# Editing a nanobody against an XRE-family HTH domain

The target is a DNA-binding transcriptional regulator, XRE-family HTH domain, from unclassified Butyrivibrio.

Target sequence: MVNIGERLKGARNKANMHQADAAKAMGMSRPTLSAIEAGKRQVKADEVIKFADLYGVEFQELMIDRSNDKSIVESERANRLMVYYTEFVKLSDNNQQKVIDFIKELNKRGGKS

Starting nanobody, numbered sequentially along the chain: QVQLVESGGGVVQAGGSLRLSCAASGSSFSIIKMAWYRQAPGNVRRLVAAIIASSGGTNYEDSVRGRFTISRDNAENTVSLQMNSLKPEDTAIYYCNVIYHPPGEPPYSKSWGQGTQVTVSS

Predicted starting complex, target first:
Amino acid sequence: MVNIGERLKGARNKANMHQADAAKAMGMSRPTLSAIEAGKRQVKADEVIKFADLYGVEFQELMIDRSNDKSIVESERANRLMVYYTEFVKLSDNNQQKVIDFIKELNKRGGKS
Amino acid sequence: QVQLVESGGGVVQAGGSLRLSCAASGSSFSIIKMAWYRQAPGNVRRLVAAIIASSGGTNYEDSVRGRFTISRDNAENTVSLQMNSLKPEDTAIYYCNVIYHPPGEPPYSKSWGQGTQVTVSS
């Protein structure tokens, strides 16, 4: 989506971060980040979370088009993720790891049981 | 991995100043970004100010622009936040945050300080 790529570029510029430095921080090539910002590569939700942390912006600023809301479903999904994010970050590091481990275990069982 | 030690919080009258400091330590790491976040009671932790290690570029929350200044020292492993013209709404726990490359492959890692209380009385 061109919209999220443009929002990512805007957030990077607001954070005063060069594209090469952001790409290195994300563990991707600069051309890959350029393609994401141009809307030529799909960005995954977990990547958006990492971009938000890197640029110091709220996750919803990257996922929600506040100027033109054409998708209520996208807005509702982004708000739900924001609620989980806000509760998750309140947890201790140990409890955060417990949640991650639980999710991994559920994925493992859900695929075979 | 990277340990952060914060200092400089306290109680101050409105209009006053405080300076927060945060030192990063640990084995072999490269800092990407250092930042201060704050969390007021009943609210989520939010960015206050950040500084990019490579460029020195800064970013501030709108409510603190012109009043707060983030800076790194010459060692570049210490970040400070000079807070001037403090208001009661600046009352919060302030957390130091670092985004860094550990030894080895990306992606980045992050660490948080323990938090330091800033209380601004009217």

Nothing here has been measured, and every structure and effect on binding is a computed prediction.

Mutant 1. The expectation is that Gly57Tyr/His101Tyr greatly weakens binding. In the starting nanobody, Gly57 in CDR2 grazes target Asn16, and His101 in CDR3 rests against target Lys24 and Ala25. The mutant has no reliable placement on the target. Either tyrosine may be too bulky for its site, and the starting sequence remains the working design.

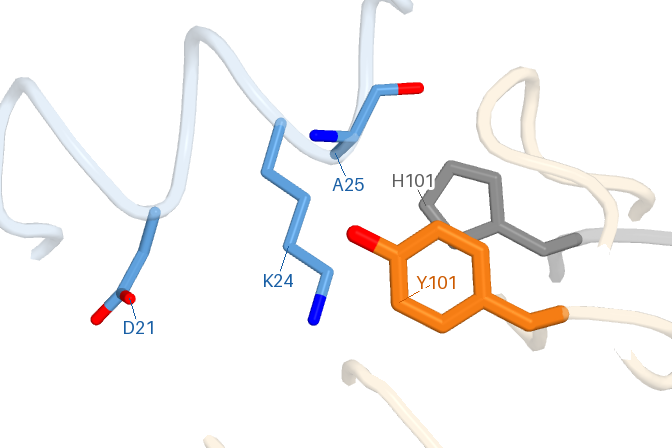
His101Tyr beside target Asp21, Lys24 and Ala25, with the old side chain gray, the new one orange and target residues blue. Only one of the repeated predictions is pictured each time, with dashes for its possible hydrogen bonds; the text counts only contacts that most of the models share.

Mutant 2. The Ile32Ala/His101Ile edits compromise predicted affinity. Ile101 keeps the histidine's contacts with target Lys24 and Ala25, but trimming Ile32 in CDR1 removes its packing against Ala25. New contacts from binder Ile52 to target Met17 and binder Pro107 to target Met26 apparently fail to compensate.

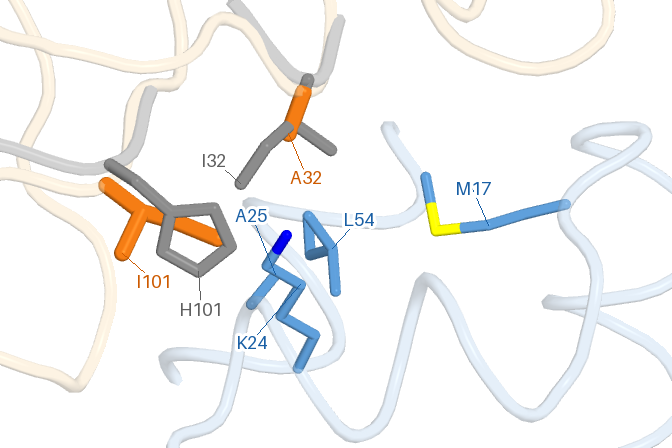
Ile32Ala/His101Ile with target Met17, Lys24, Ala25 and Leu54.

Mutant 3. The binder is changed by Pro106Tyr/Tyr108His, with essentially no net effect on predicted binding. In CDR3, His108 preserves the tyrosine's backbone hydrogen bond with target Ala25 and its packing against Ala25, Lys50 and Leu54, suggesting that another flat ring can serve here. Tyr106 settles against target Gly27, and binder Pro107 and Lys110 gain contacts, but without evident benefit. Neither edit is kept.

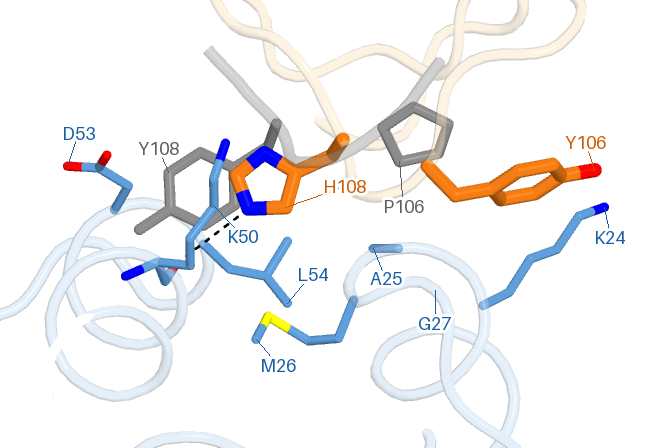
Pro106Tyr/Tyr108His with target Ala25, Gly27, Lys50 and Leu54.

Mutant 4. Ser54Ala/Asn59Asp counts as a heavy loss for predicted binding. In the working design's CDR2, Ser54 hydrogen-bonds to target Asp21, and Asn59 lies against target Ala15. Alanine lacks the hydroxyl for that bond, and aspartate brings charge beside a nonpolar side chain. Either could be costly, though the mutant's position is too uncertain to tell.

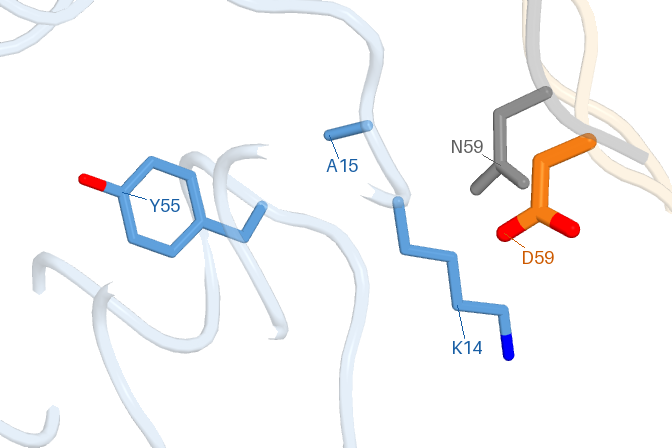
Asn59Asp beside target Lys14, Ala15 and Tyr55.

Mutant 5. Modelled binding with Pro107Leu/Tyr108Val worsens sharply, and no trustworthy complex emerges. Binder Pro107 only skims target Ala25, Met26 and Gly27, but its rigidity may help position Tyr108. Valine probably cannot span target Ala25, Lys50 and Leu54 as the ring does.

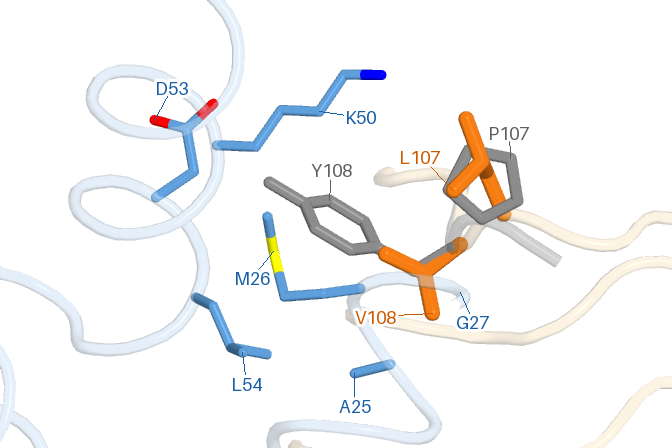
Pro107Leu/Tyr108Val with target Ala25, Met26, Gly27, Lys50 and Leu54.

Mutant 6. The prediction is that Lys33Arg/Ile99Leu strengthens binding. Arg33 in CDR1 keeps the lysine's hydrogen bonds to the backbone of target Asp53 and Leu54, which its broad guanidinium group may suit better. In CDR3, Leu99 packs against target Leu54, which isoleucine hardly reaches, and binder Tyr108 gains a hydrogen bond to target Asp53. Both edits enter the working design, their separate contributions unknown.

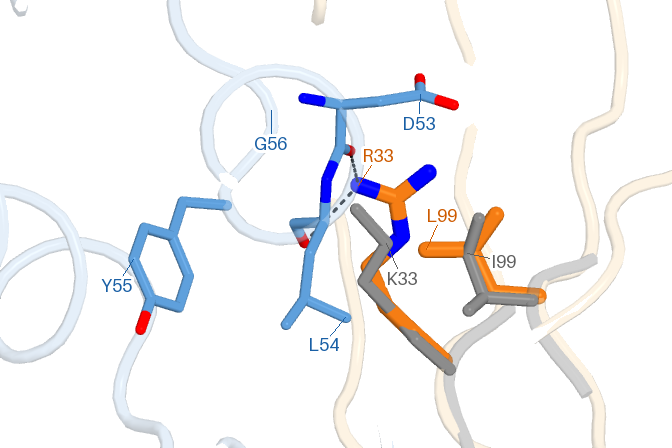
Lys33Arg/Ile99Leu with target Asp53, Leu54, Tyr55 and Gly56.

Mutant 7. The Ile52Ser/Tyr108Trp edits severely compromise predicted affinity, leaving no dependable binding mode. Ile52 in CDR2 makes a hydrophobic contact with target Met17 that a small, polar serine is unlikely to replace. Tryptophan, though aromatic, may be too large for the site that binder Tyr108 occupies.

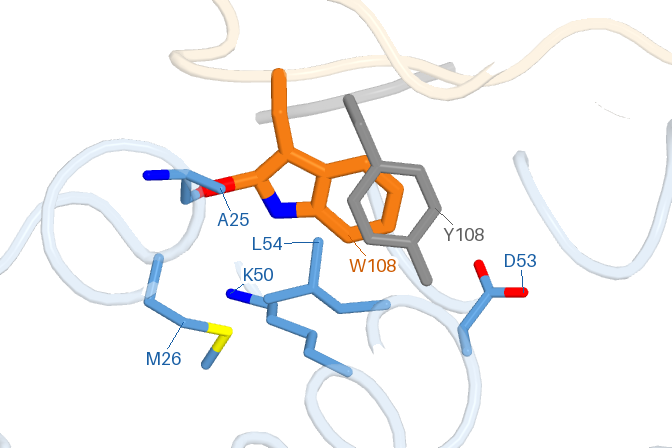
Tyr108Trp beside target Ala25, Lys50, Asp53 and Leu54.

Mutant 8. The binder is changed by Ile32Leu/Arg33Asn, and a large impairment of predicted binding follows. The mutant cannot be placed with confidence. Asparagine is probably too short to reach the backbone of target Asp53 and Leu54 as arginine does, while leucine changes the shape presented to target Ala25.

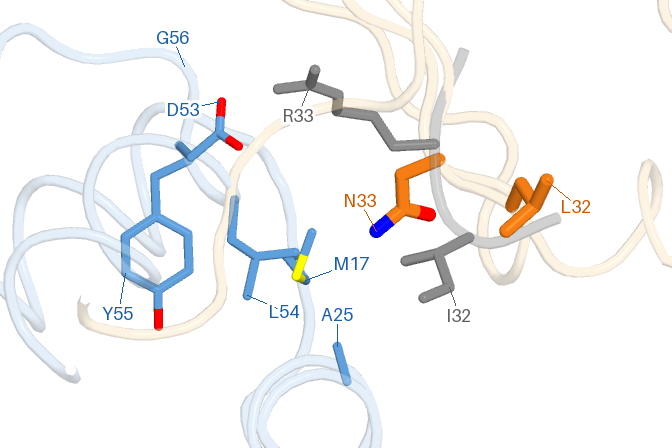
Ile32Leu/Arg33Asn overlaid on the earlier design's pose, with target Ala25, Asp53 and Leu54.

Mutant 9. Ile32Leu/Ser109Tyr rates as a major setback for computed binding. Leu32 only brushes target Asp21, Ala25 and Leu54, whereas isoleucine packs against Ala25, and binder Arg33 loses its bond to the backbone of target Asp53. In CDR3, Tyr109 finds no lasting contact in place of serine's faint one with target Asp93. Leucine's different branching may unsettle CDR1, although the tyrosine could also contribute.

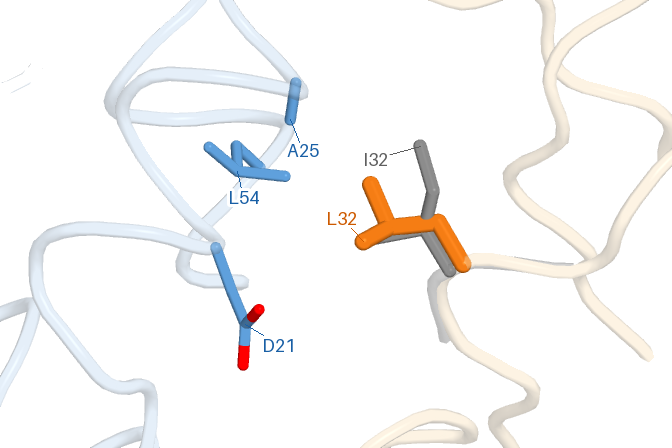
Ile32Leu beside target Asp21, Ala25 and Leu54.

Mutant 10. Predicted binding with Leu99Gly/Tyr108Ile falls steeply, and the model finds no convincing arrangement. Both original residues press against target Leu54. Removing one side chain and exchanging the other's ring for a branched one plausibly leaves this hydrophobic spot poorly covered.

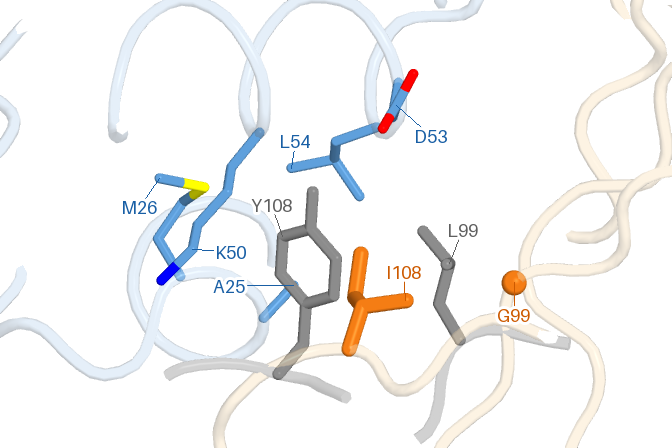
Leu99Gly/Tyr108Ile with target Ala25, Lys50, Asp53 and Leu54.

Mutant 11. Gly57Tyr/Tyr108Asp is expected to weaken binding greatly. No reliable complex is available to inspect, but aspartate would give up the ring's packing and put negative charge near target Asp53. Tyr57, replacing a glycine near target Asn16, also occurs in mutant 1 and may share responsibility.

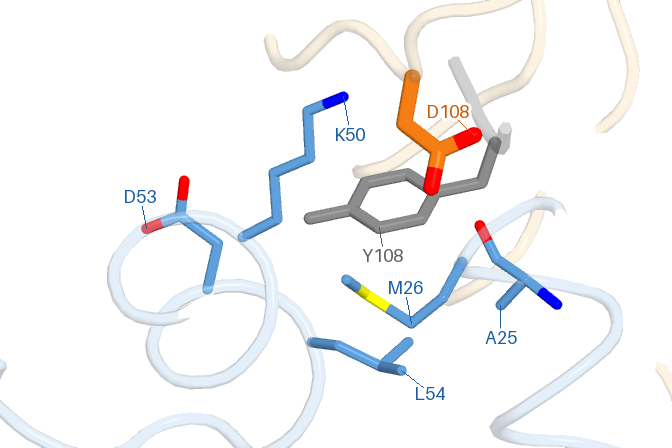
Tyr108Asp beside target Ala25, Lys50, Asp53 and Leu54.

Mutant 12. The His101Phe/Tyr108Phe edits boost predicted affinity. Phe101 stays against target Lys24 and Ala25, giving up histidine's hydrogen bond to the Lys24 backbone. Phe108 loses the hydroxyl's hydrogen bonds, but packs against target Ala25, Lys50, Asp53 and Leu54 while its backbone bonds to Ala25 and Lys50. This helical surface seems to reward nonpolar rings more than those side-chain bonds. Both edits are carried forward.

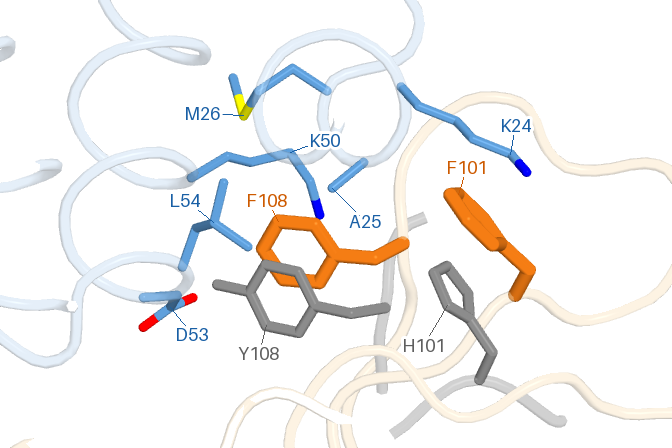
His101Phe/Tyr108Phe with target Lys24, Ala25, Lys50, Asp53 and Leu54.

Mutant 13. The binder receives Ser54Trp/Lys110Arg, and the computed result is severely impaired binding, with no secure placement. Tryptophan puts a bulky ring where serine hydrogen-bonds to target Asp21. In CDR3, arginine keeps the charge behind Lys110's salt bridge with target Asp53, though perhaps not the geometry.

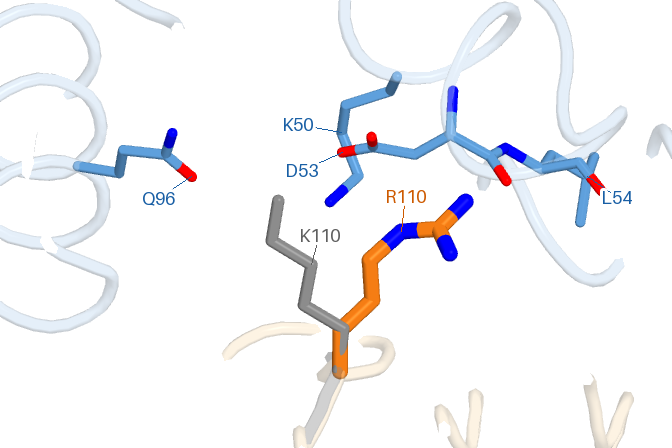
Lys110Arg overlaid on the earlier design's pose, with target Lys50, Asp53, Leu54 and Gln96.

Mutant 14. Gly57Arg/Phe108Thr amounts to a large loss for predicted binding. Arg57 hydrogen-bonds to target Asn16 and lies against Asn16 and His18, and binder Asn59 gains a bond to the backbone of target Ala15. However, Thr108 retains only its packing against target Ala25, the nanobody shifts, and framework Arg46 loses its salt bridge with target Glu58. Added CDR2 contacts apparently cannot make up for these losses.

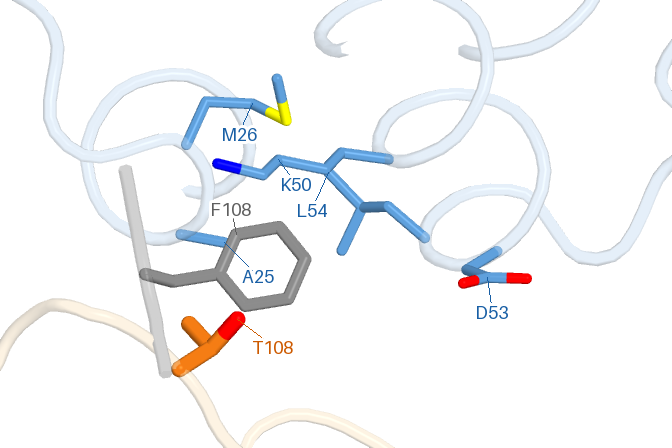
Phe108Thr beside target Ala25, Lys50, Asp53 and Leu54.

Mutant 15. Computed binding with Pro107Glu/Lys110Thr worsens. Glu107 keeps proline's contact with target Lys50 and adds a salt bridge to it, while Thr110 forfeits the bridge to target Asp53. Binder Phe108 also loses its backbone bond with target Ala25, suggesting that the exchange disturbs the shape of CDR3.

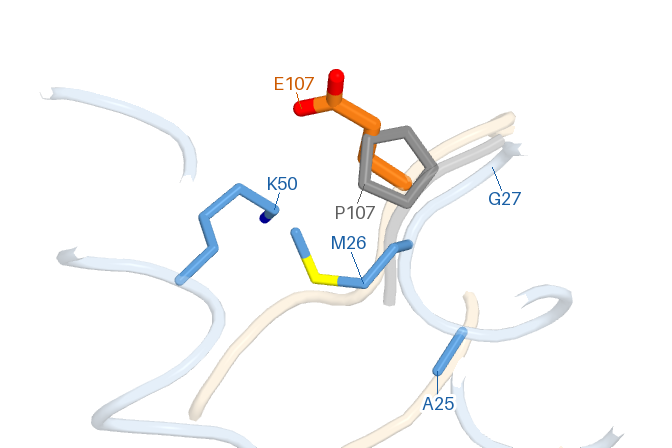
Pro107Glu beside target Ala25, Met26, Gly27 and Lys50.

Mutant 16. The expectation is that Thr58Ser/Asn59Phe weakens binding by a wide margin. Phe59 reaches target Lys14 as well as Ala15, but Ser58 lacks threonine's backbone hydrogen bond to target Asn16. Because that bond belongs to the main chain, either edit could have broken it by moving CDR2.

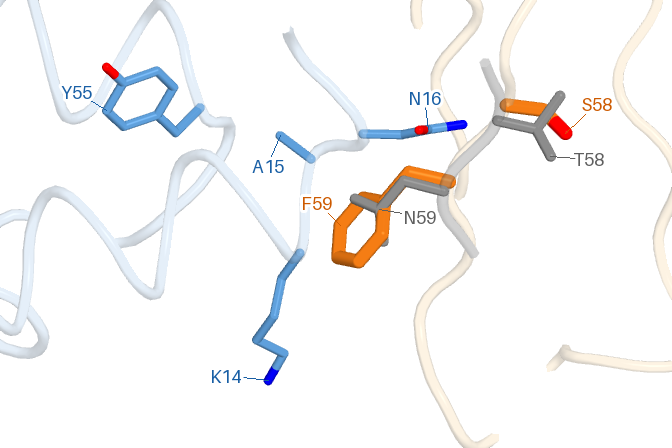
Thr58Ser/Asn59Phe with target Lys14, Ala15, Asn16 and Tyr55.

Mutant 17. The Ile32Val/Gly57Ala edits raise predicted affinity. Val32 trades isoleucine's packing against target Ala25 for light contact with Ala25 and Leu54, and Ala57, like glycine, just grazes target Asn16. The contacts do not explain the gain. Both edits join the working design.

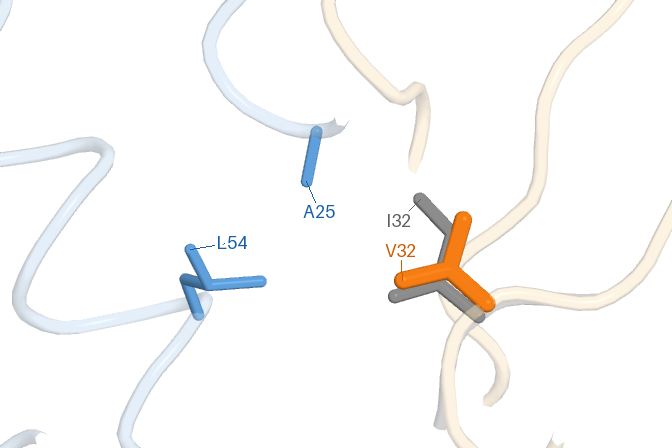
Ile32Val beside target Ala25 and Leu54.

Mutant 18. The binder is changed by Asn59Glu/Leu99His, and predicted binding suffers greatly. The complex becomes uncertain, but both edits appear to add polarity at nonpolar contacts: glutamate brings charge toward target Ala15, and histidine replaces the leucine against target Leu54.

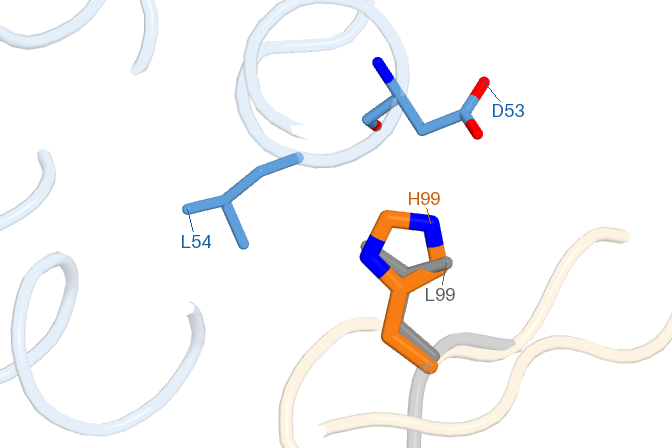
Leu99His overlaid on the earlier design's pose, with target Asp53 and Leu54.

Mutant 19. Asn59Met/Leu99Asn counts as a severe loss for modelled binding, again without a credible placement. Asparagine is close to leucine in size but is probably too polar a partner for target Leu54. Methionine may be too long for the site beside target Ala15.

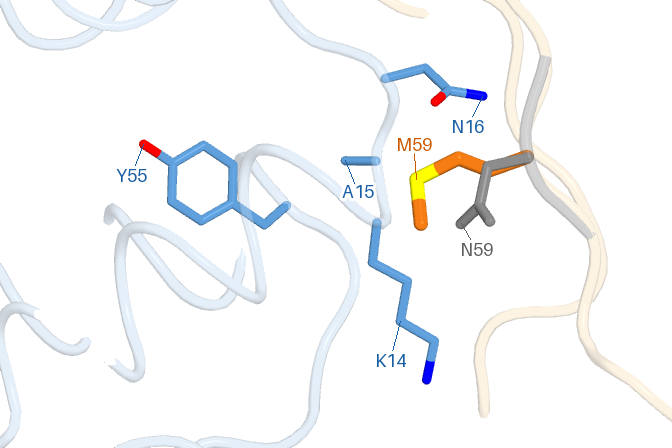
Asn59Met overlaid on the earlier design's pose, with target Lys14, Ala15, Asn16 and Tyr55.

The best design overall is mutant 17, which carries Ile32Val/Lys33Arg/Gly57Ala/Ile99Leu/His101Phe/Tyr108Phe. It is predicted to bind far better than the starting nanobody, and its interface is modelled with confidence.

Final sequence: QVQLVESGGGVVQAGGSLRLSCAASGSSFSIVRMAWYRQAPGNVRRLVAAIIASSGATNYEDSVRGRFTISRDNAENTVSLQMNSLKPEDTAIYYCNVLYFPPGEPPFSKSWGQGTQVTVSS

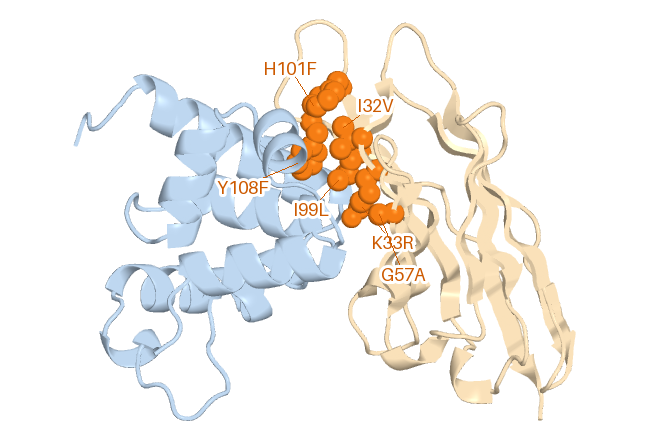
The final complex, with the target pale blue, the binder pale orange and side chains that differ from the start as orange spheres.

The predictions favor a binder that covers target Lys24, Ala25, Lys50 and Leu54 with nonpolar CDR3 side chains: leucine at 99 and phenylalanine at 101 and 108. Binder Pro106 and Pro107 extend the contact to target Gly27 and Met26. Positive side chains border this patch, with binder Arg33 bonding to the backbone of target Asp53 and Leu54, binder Lys110 pairing with target Asp53, and framework Arg46 with target Glu58. Framework Leu47 lies against target Gly56.

In CDR2, the predictions favor keeping Ile52, Ser54, Thr58 and Asn59, which meet target Met17, Asp21, Asn16 and Ala15, respectively. Elsewhere on the binder they prefer compact residues, valine at 32 together with alanine at 57.

Because every edit is tested with a partner, the cautions for single binder positions are inferences. The predictions disfavor a non-aromatic residue or tryptophan at 108, glycine or polar residues at 99, leucine or alanine at 32, and short side chains at 33 or 110. They also discourage bulk at 54 or 57, replacing Asn59, and gaining a new contact at the expense of the backbone hydrogen bonds to target Asn16 and Ala25.